Side-chain changes in a minibinder against an ELMO domain

The target is the ELMO domain of Dictyostelium discoideum ELMO domain-containing protein C: DHEEYLKHLWSLLYPEQEFQKKSPLWKKFGFQSDDPTRDFRGMGIMGLLNLIHLVQHHNDWVQEILAQDRDYPFAVAGINISNLIFEVFQISEDSLQQPWYSSFWSSSYMAMLCSMSRHNDHAFEELYFLIFNLLDHLWIQMNATYMMFPLVIKKLKSQLNEIS

The starting design is a helical minibinder of 85 residues: PSRWERKLIRLLKKLKRLAKKLKKKIKKMSPEASKEARAEYKVAKKVIKKVKKFLKDNPNPSDDDLIAYAIFVTMTDIFVEALLS

Predicted structure:
């Protein structure tokens, strides 16, 4: 159930307004529709947690990006970055959706998540922020429009693979 | 230096500290138990060397390159921290 996490995200974005499960403000933040639950497939809670941390720890940057004339949906971009990071750590999306999901999770991935939750420096969340910055830079560099969103994501993935 | 260069330098210092901790932990482990940790320590050392060379060879690096290297160092930090826990 994502509701408590959505309440938290709402309070960070719209602290003067009462929480709404469905709202045009969710779409304004960059979800596909007024109902943000439709955007959390596969990674589910992880995509939402990454957005919460980004807004919580990098709010000035988030507000700056939302105020710009960028043509990409912010929240959807963040979810794509979460999926990309998941792919970089070589965790199959198919494994996450299987009925026996917990038996396929590698101990390496769980150890990494536990390590990140125990460290004050928020290393994984900072990786997410850095990759989001790279995506935004590529968007500008490519003079991208909304229809180019898949191409920018493909370029981002290519650049991340070249670094490694 | 730019904010991204300062951030990369700060991240590099952290990786150096974590790598020293991992080396200490390896010395307290059997050769069989430490195989994975030794491999990651070698990766961390290579990453440190590569970033130092990049900064030396590029006195005015682009923000794109700086962010990309910061990503690389941060990924390495995550793997080293997992082995320290």
């Amino acid at each position: 159930d994502h509701e408590e996490y959505l309440k938290h995200l709402w309070s960070l974005l719209y602290p003067e307004q009462e929480f709404q499960k469905k709202s045009p403000l969710w779409k304004k933040f960059g979800f596909q529709s007024d109902d943000p639950t439709r955007d959390f497939r596969g990674m589910g809670i992880m995509g939402l947690l990454n957005l919460i941390h980004l807004v919580q720890h990098h709010n000035d940057w988030v507000q700056e990006i939302l105020a710009q004339d960028r043509d990409y949906p912010f929240a959807v971009a963040g979810i794509n970055i979460s999926n990309l990071i998941f792919e970089v750590f070589q965790i199959s999306e198919d494994s996450l959706q299987q009925p026996w999901y917990s038996s396929f999770w590698s101990s390496s991935y769980m150890a990494m998540l536990c390590s990140m939750s125990r460290h004050n420096d928020h290393a994984f969340e900072e990786l997410y922020f850095l990759i989001f910055n790279l995506l935004d830079h590529l968007w500008i560099q490519m003079n991208a429009t909304y229809m180019m969103f898949p191409l920018v994501i493909k370029k981002l993935k290519s650049q991340l693979n070249e670094i490694s | 230096p730019s904010r991204w260069e300062r951030k990369l330098i700060r991240l590099l210092k952290k990786l150096k500290r974590l790598a020293k901790k991992l080396k200490k932990k390896i010395k307290k482990m059997s050769p069989e138990a430490s195989k994975e940790a030794r491999a990651e320590y070698k990766v961390a050392k290579k990453v440190i060397k590569k970033v130092k060379k990049f900064l030396k060879d590029n006195p005015n690096p682009s923000d794109d390159d700086l962010i990309a290297y910061a990503i690389f160092v941060t990924m390495t930090d995550i793997f080293v921290e997992a082995l320290l826990s």

The site is mostly helical. Target residues Leu127, Leu130, Ile131, Leu134, Leu160 and Ile163 form a hydrophobic patch, with Asp121 and Glu126 toward one end and His137, Gln159 and Glu162 toward the other. The binder lays its third helix along this patch, and its first helix contributes Trp4, Lys7 and Lys14.

All structures and shifts in binding described here are computed, not measured. Each variant is compared with the template, meaning the best design so far, which is initially the starting design.

D64I/F72K/E81L scores level with the template and is not kept. Binder Ile64 trades a hydrogen bond to target His137 for packing there and nearby, while Lys72 touches target Ile163 as the phenylalanine did. Leu81 removes a negative charge near target Asp121 and meets target Met116, Ala123, Glu126 and Leu127. The binder also shifts, so gains and losses may be cancelling.

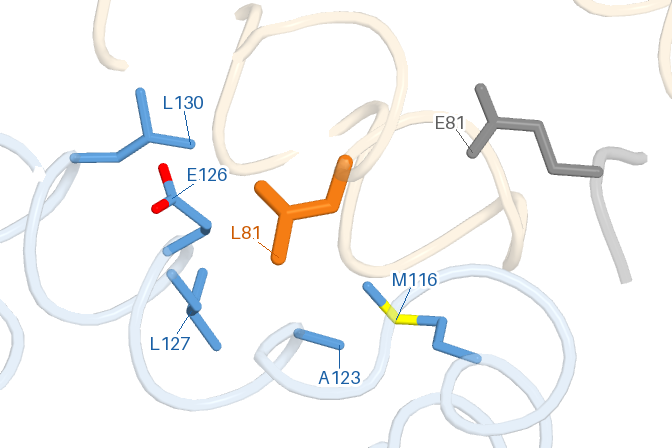
E81L, with the old binder laid onto the new pose, shows the old side chain in gray, the new in orange and target Met116, Ala123, Glu126, Leu127 and Leu130 in blue. Only one of the repeated predictions is pictured each time, with dashes for its possible hydrogen bonds; a bond that most other predictions lack is treated as absent in the text.

D64N/A70V/E81D is predicted to impair binding severely. In the template, binder Asp64 bonds to target His137, Ala70 rests against target Leu130, and Glu81 lies near target Asp121. The variant cannot be placed reliably, so its contacts are unknown and no single change can be blamed.

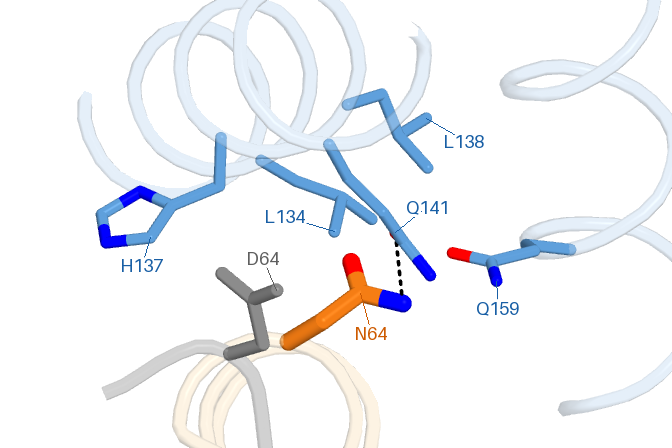
D64N is shown with target Leu134, His137, Leu138, Gln141 and Gln159.

With K14R, the modelled interface deteriorates. Lys14, on the binder's first helix, forms a salt bridge with target Asp121, whereas arginine finds no lasting partner. The charge is the same, which suggests that side-chain geometry matters in this setting.

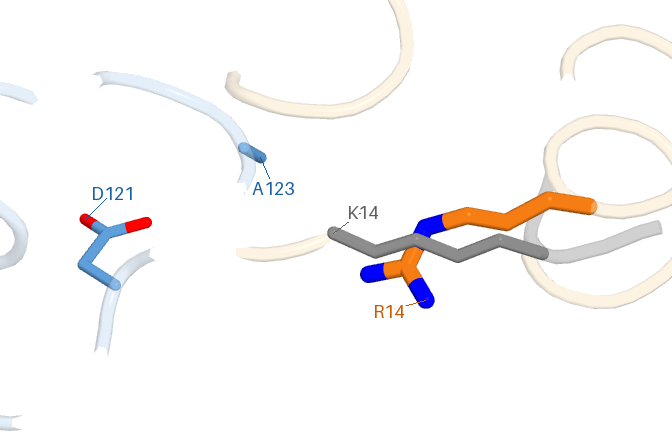
K14R is shown with target Asp121 and Ala123.

F79L leaves predicted binding about the same, and the template stays. Late in the binder's third helix, Phe79 touches target Phe89, while leucine meets target Phe104, Trp105 and Ser108 instead. One largely hydrophobic arrangement seems to substitute for another.

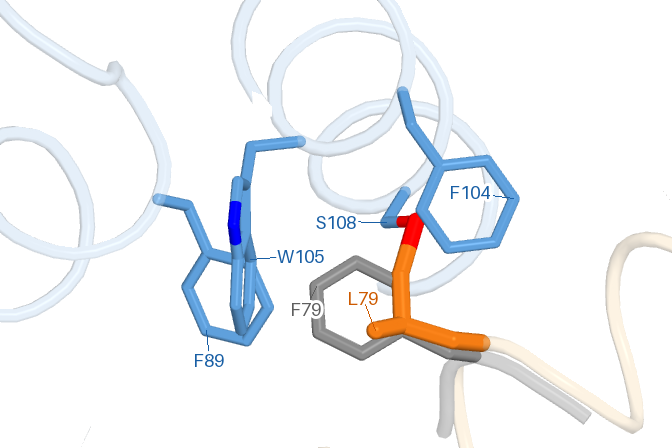
F79L appears among target Phe89, Phe104, Trp105 and Ser108.

A70E scores far below the template. Binder Ala70 sits against target Leu130, and with glutamate there is no dependable bound arrangement. A likely reason is that a larger, charged group would have to shed water to fit against a hydrocarbon surface.

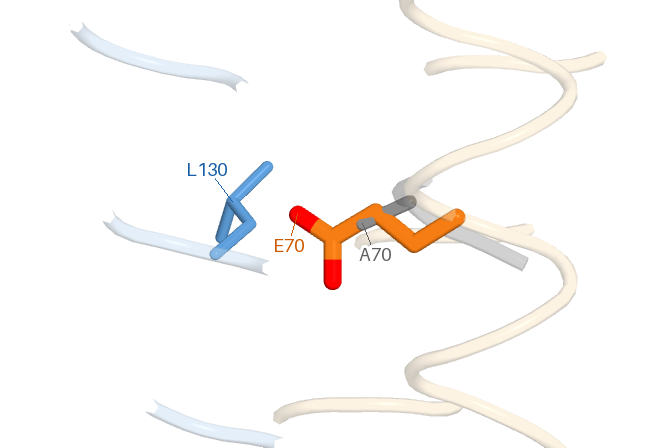
A70E is shown beside target Leu130.

D63S/D64I/E81L is predicted to diminish binding. Binder Asp63 has no persistent target contact to lose, while Asp64 bonds to target His137 and Glu81 neighbours target Asp121. The variant's placement is uncertain, and the contacts do not explain the decline.

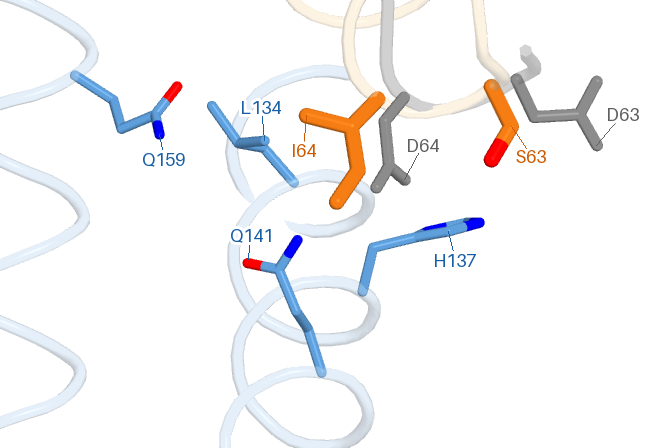
D64I and D63S are shown with target Leu134, His137, Gln141 and Gln159.

A68K is predicted to boost binding greatly and becomes the template. On the binder's third helix, Ala68 reaches only target Ile163, but lysine also lies against target Leu134 and Gln159. Lysine has a long hydrocarbon stem beneath its charge, and that stem plausibly covers surface that alanine leaves bare.

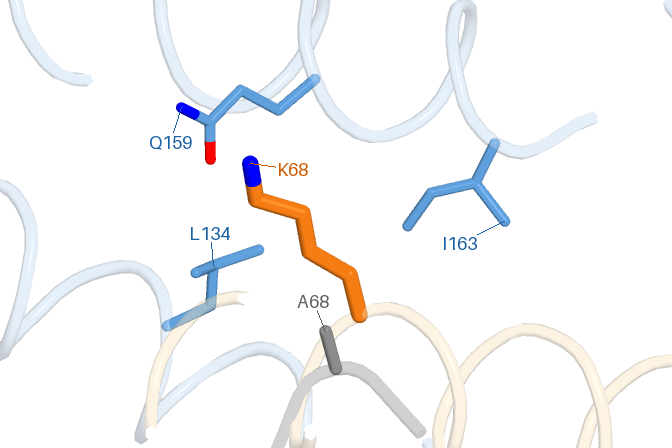
A68K is shown with target Leu134, Gln159 and Ile163.

I71Y scores below the new template. Binder Ile71 occupies the centre of the patch, touching target Leu127, Leu130, Ile131, Leu134 and Leu160. Tyrosine adds a hydrogen bond to the backbone of Leu160 but gives up Leu130 and Leu134, and binder Lys68 loses target Leu134 and Gln159. The new bond apparently cannot repay the disturbed packing.

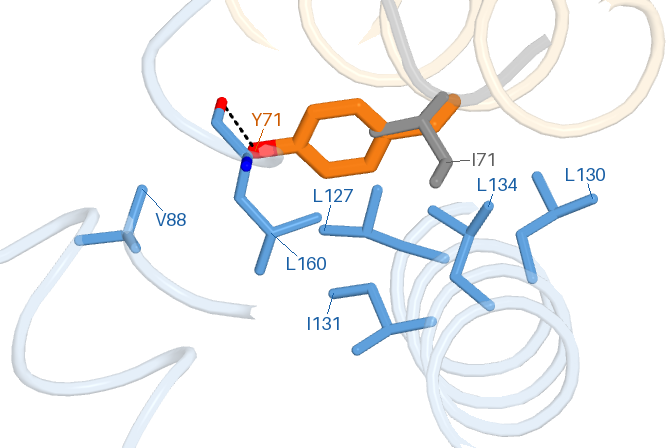
I71Y appears among target Val88, Leu127, Leu130, Ile131, Leu134 and Leu160.

With K14R/V43H/E81L, the modelled interface improves, and all three changes are carried forward. Binder Lys14 only grazes target Asp121 in the outgoing template, whereas Arg14 makes a salt bridge to it. Binder Leu81 also rests against Asp121, replacing a glutamate with no regular partner. Position 43, on the second helix, makes no consistent contact before or after. Removing an acid near Asp121 may help arginine pair where earlier it did not, but the credit cannot be divided.

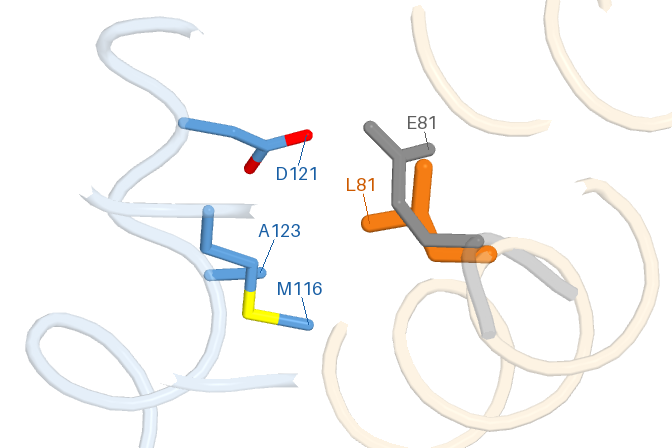
E81L is shown with target Met116, Asp121 and Ala123.

A70M is predicted to impair binding. Methionine still touches target Leu130, but binder Trp4, Lys7 and Ile67 lose their respective contacts with target Asn133, Leu130 and Leu134. Since methionine is uncharged, this suggests that bulk alone is a problem at position 70.

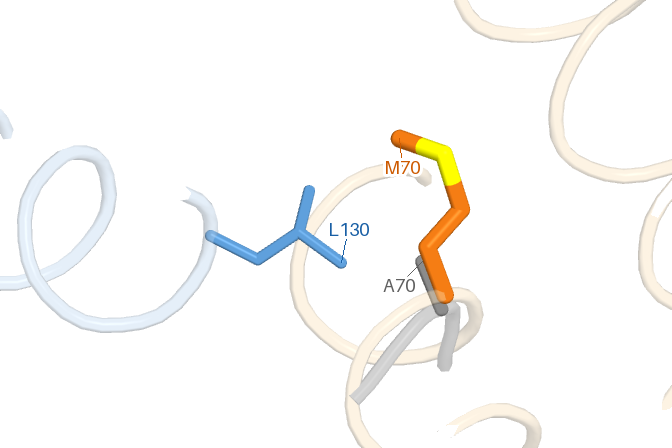
A70M is shown beside target Leu130.

T74M scores about even with the template and is set aside. Binder Thr74 touches target Ala123 and Leu127, and methionine keeps both while reaching target Leu130. There appears to be room here, though the added contact brings no predicted benefit.

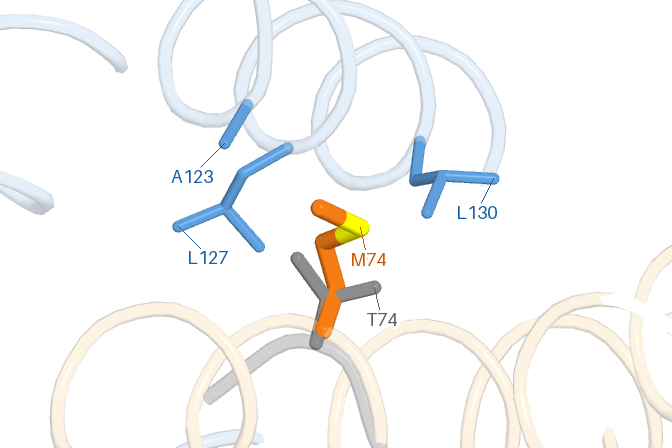
T74M is shown with target Ala123, Leu127 and Leu130.

With A70W, the modelled interface deteriorates sharply. The contact between binder Ala70 and target Leu130 gives way to a complex too uncertain to interpret. Together with the glutamate and methionine variants, this points to a tight space that suits a very small side chain.

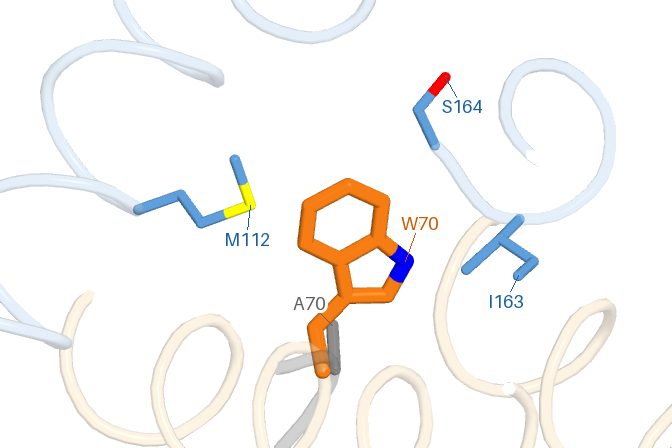
A70W, with the old binder laid onto the new pose, is shown with target Met112, Ile163 and Ser164.

I71W is predicted to diminish binding greatly. Binder Ile71 nestles among the target's central leucines and Ile131, while the tryptophan variant has no trustworthy placement. As with tyrosine, a broad, rigid ring probably fits this surface less well than a branched aliphatic chain.

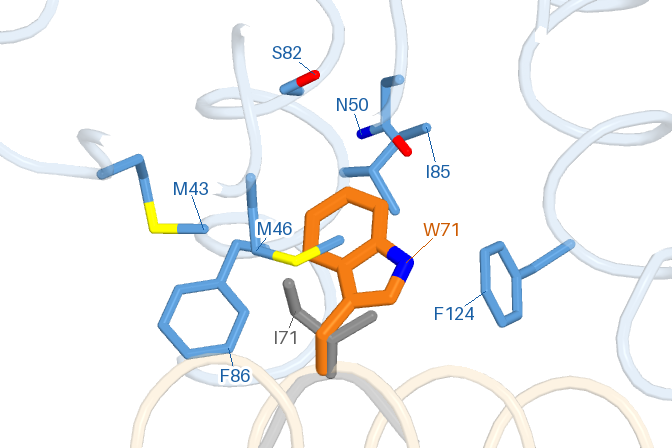
I71W, with the old binder laid onto the new pose, is shown with target Met43, Met46, Asn50, Ser82, Ile85, Phe86 and Phe124.

D64H/I71M/M75V scores below the template. Binder His64 exchanges the bond to target His137 for one to target Gln159 and touches target Leu134. Met71 keeps the isoleucine's partners and adds target Ile163, while Val75 keeps target Leu127 and adds target Phe89. Binder Ile78 and Phe79 both lose Phe89, however. Local gains may thus cost packing elsewhere, though the responsible change is not isolated.

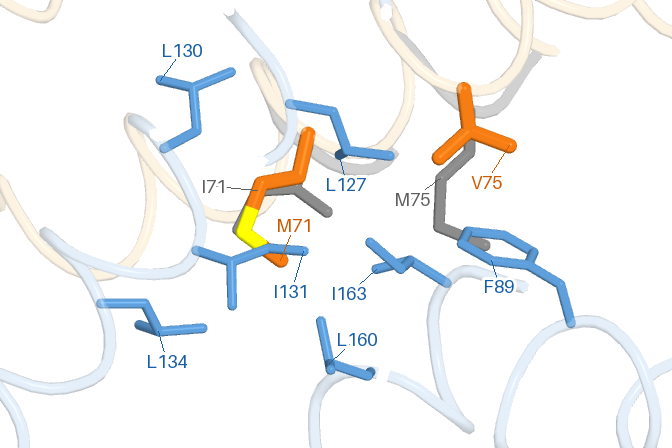
I71M and M75V appear among target Phe89, Leu127, Leu130, Ile131, Leu134, Leu160 and Ile163.

D64I is predicted to improve binding and joins the template. Near the start of the binder's third helix, a hydrogen bond to target His137 becomes nonpolar packing against it. Binder Lys68 also gains a hydrogen bond to target Gln159 and a salt bridge with target Glu162. Perhaps removing the nearby aspartate frees the lysine to face the target. This benefit was not apparent when D64I came with other changes on the starting design.

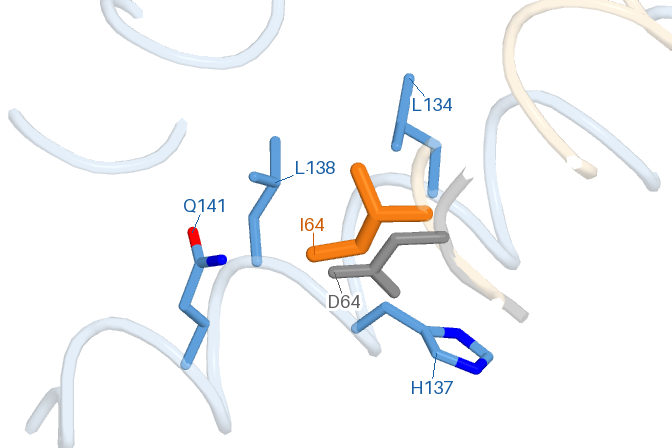
D64I is shown with target Leu134, His137, Leu138 and Gln141.

With F72K, the modelled interface deteriorates badly. Lysine touches target Ile163 as binder Phe72 did, but the binder moves, breaking the salt bridges from its Lys7 to target Glu126 and from its Lys68 to target Glu162. The earlier variant containing F72K also shifted, although without a net penalty, so the ring may help set the binder's orientation.

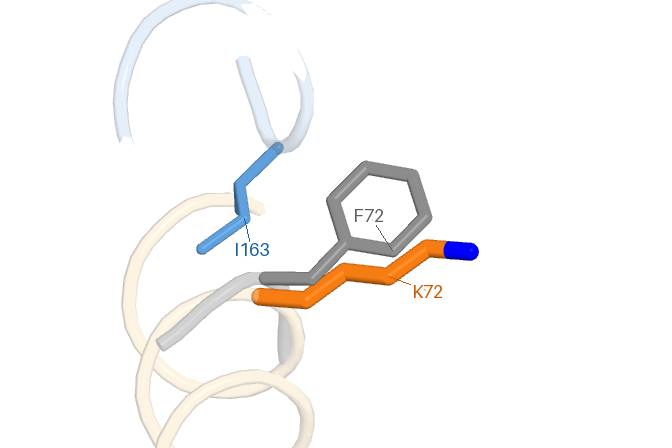
F72K is shown beside target Ile163.

K68I makes little difference to predicted binding, so lysine stays. Binder Ile68 retains target Leu134 and Ile163 but loses the polar links to target Gln159 and Glu162. This suggests that hydrophobic coverage explains much of lysine's advantage over alanine, though new contacts elsewhere, such as binder Ile78 with target Phe104, could be compensating.

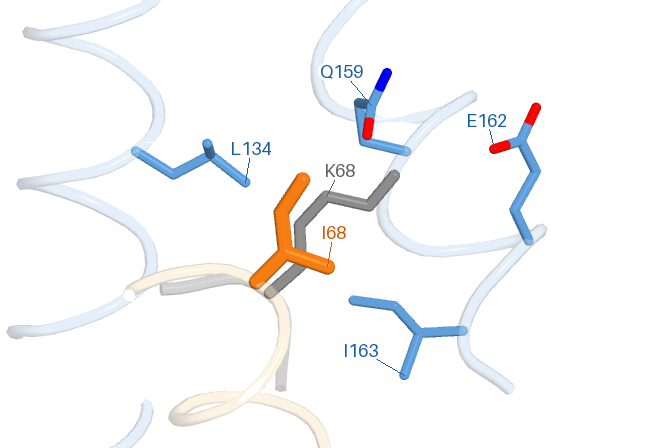
K68I is shown with target Leu134, Gln159, Glu162 and Ile163.

The best design overall carries K14R/V43H/D64I/A68K/E81L, scores far above the start and has a confidently modelled interface. Its sequence is: PSRWERKLIRLLKRLKRLAKKLKKKIKKMSPEASKEARAEYKHAKKVIKKVKKFLKDNPNPSDIDLIKYAIFVTMTDIFVLALLS

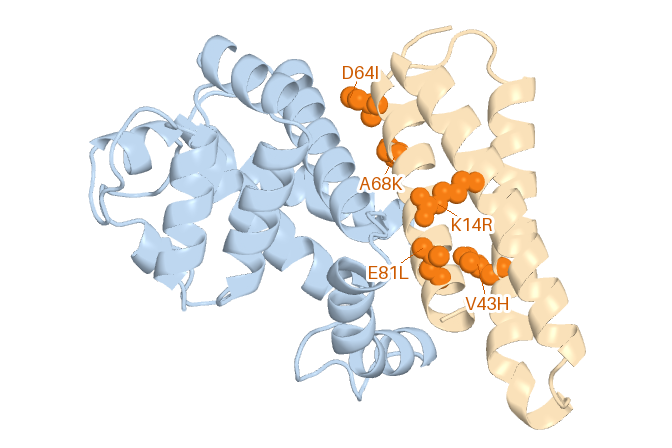
The whole final complex shows the target in pale blue and the binder in pale orange, with side chains that differ from the start as orange spheres.

For this target, the predictions favor a helix that presents a closely fitted hydrophobic face. Binder Ile71 is its centre, supported by Ile67, Thr74, Met75 and Ile78, while Trp4 and Lys7 cover target Leu130 from the first helix and Lys7 pairs with target Glu126. Position 70 does best as alanine and position 72 as phenylalanine. Position 68 benefits from enough hydrocarbon to span target Leu134 and Ile163, whether from lysine or isoleucine, and position 64 from isoleucine against target His137. Positions 74 and 79 tolerate methionine and leucine, respectively.

Near target Asp121, binder Leu81 and Arg14 are favored only as part of a set with His43. The changes that the predictions most clearly discourage are bulk or charge at binder position 70, large aromatic rings at 71 and lysine at 72.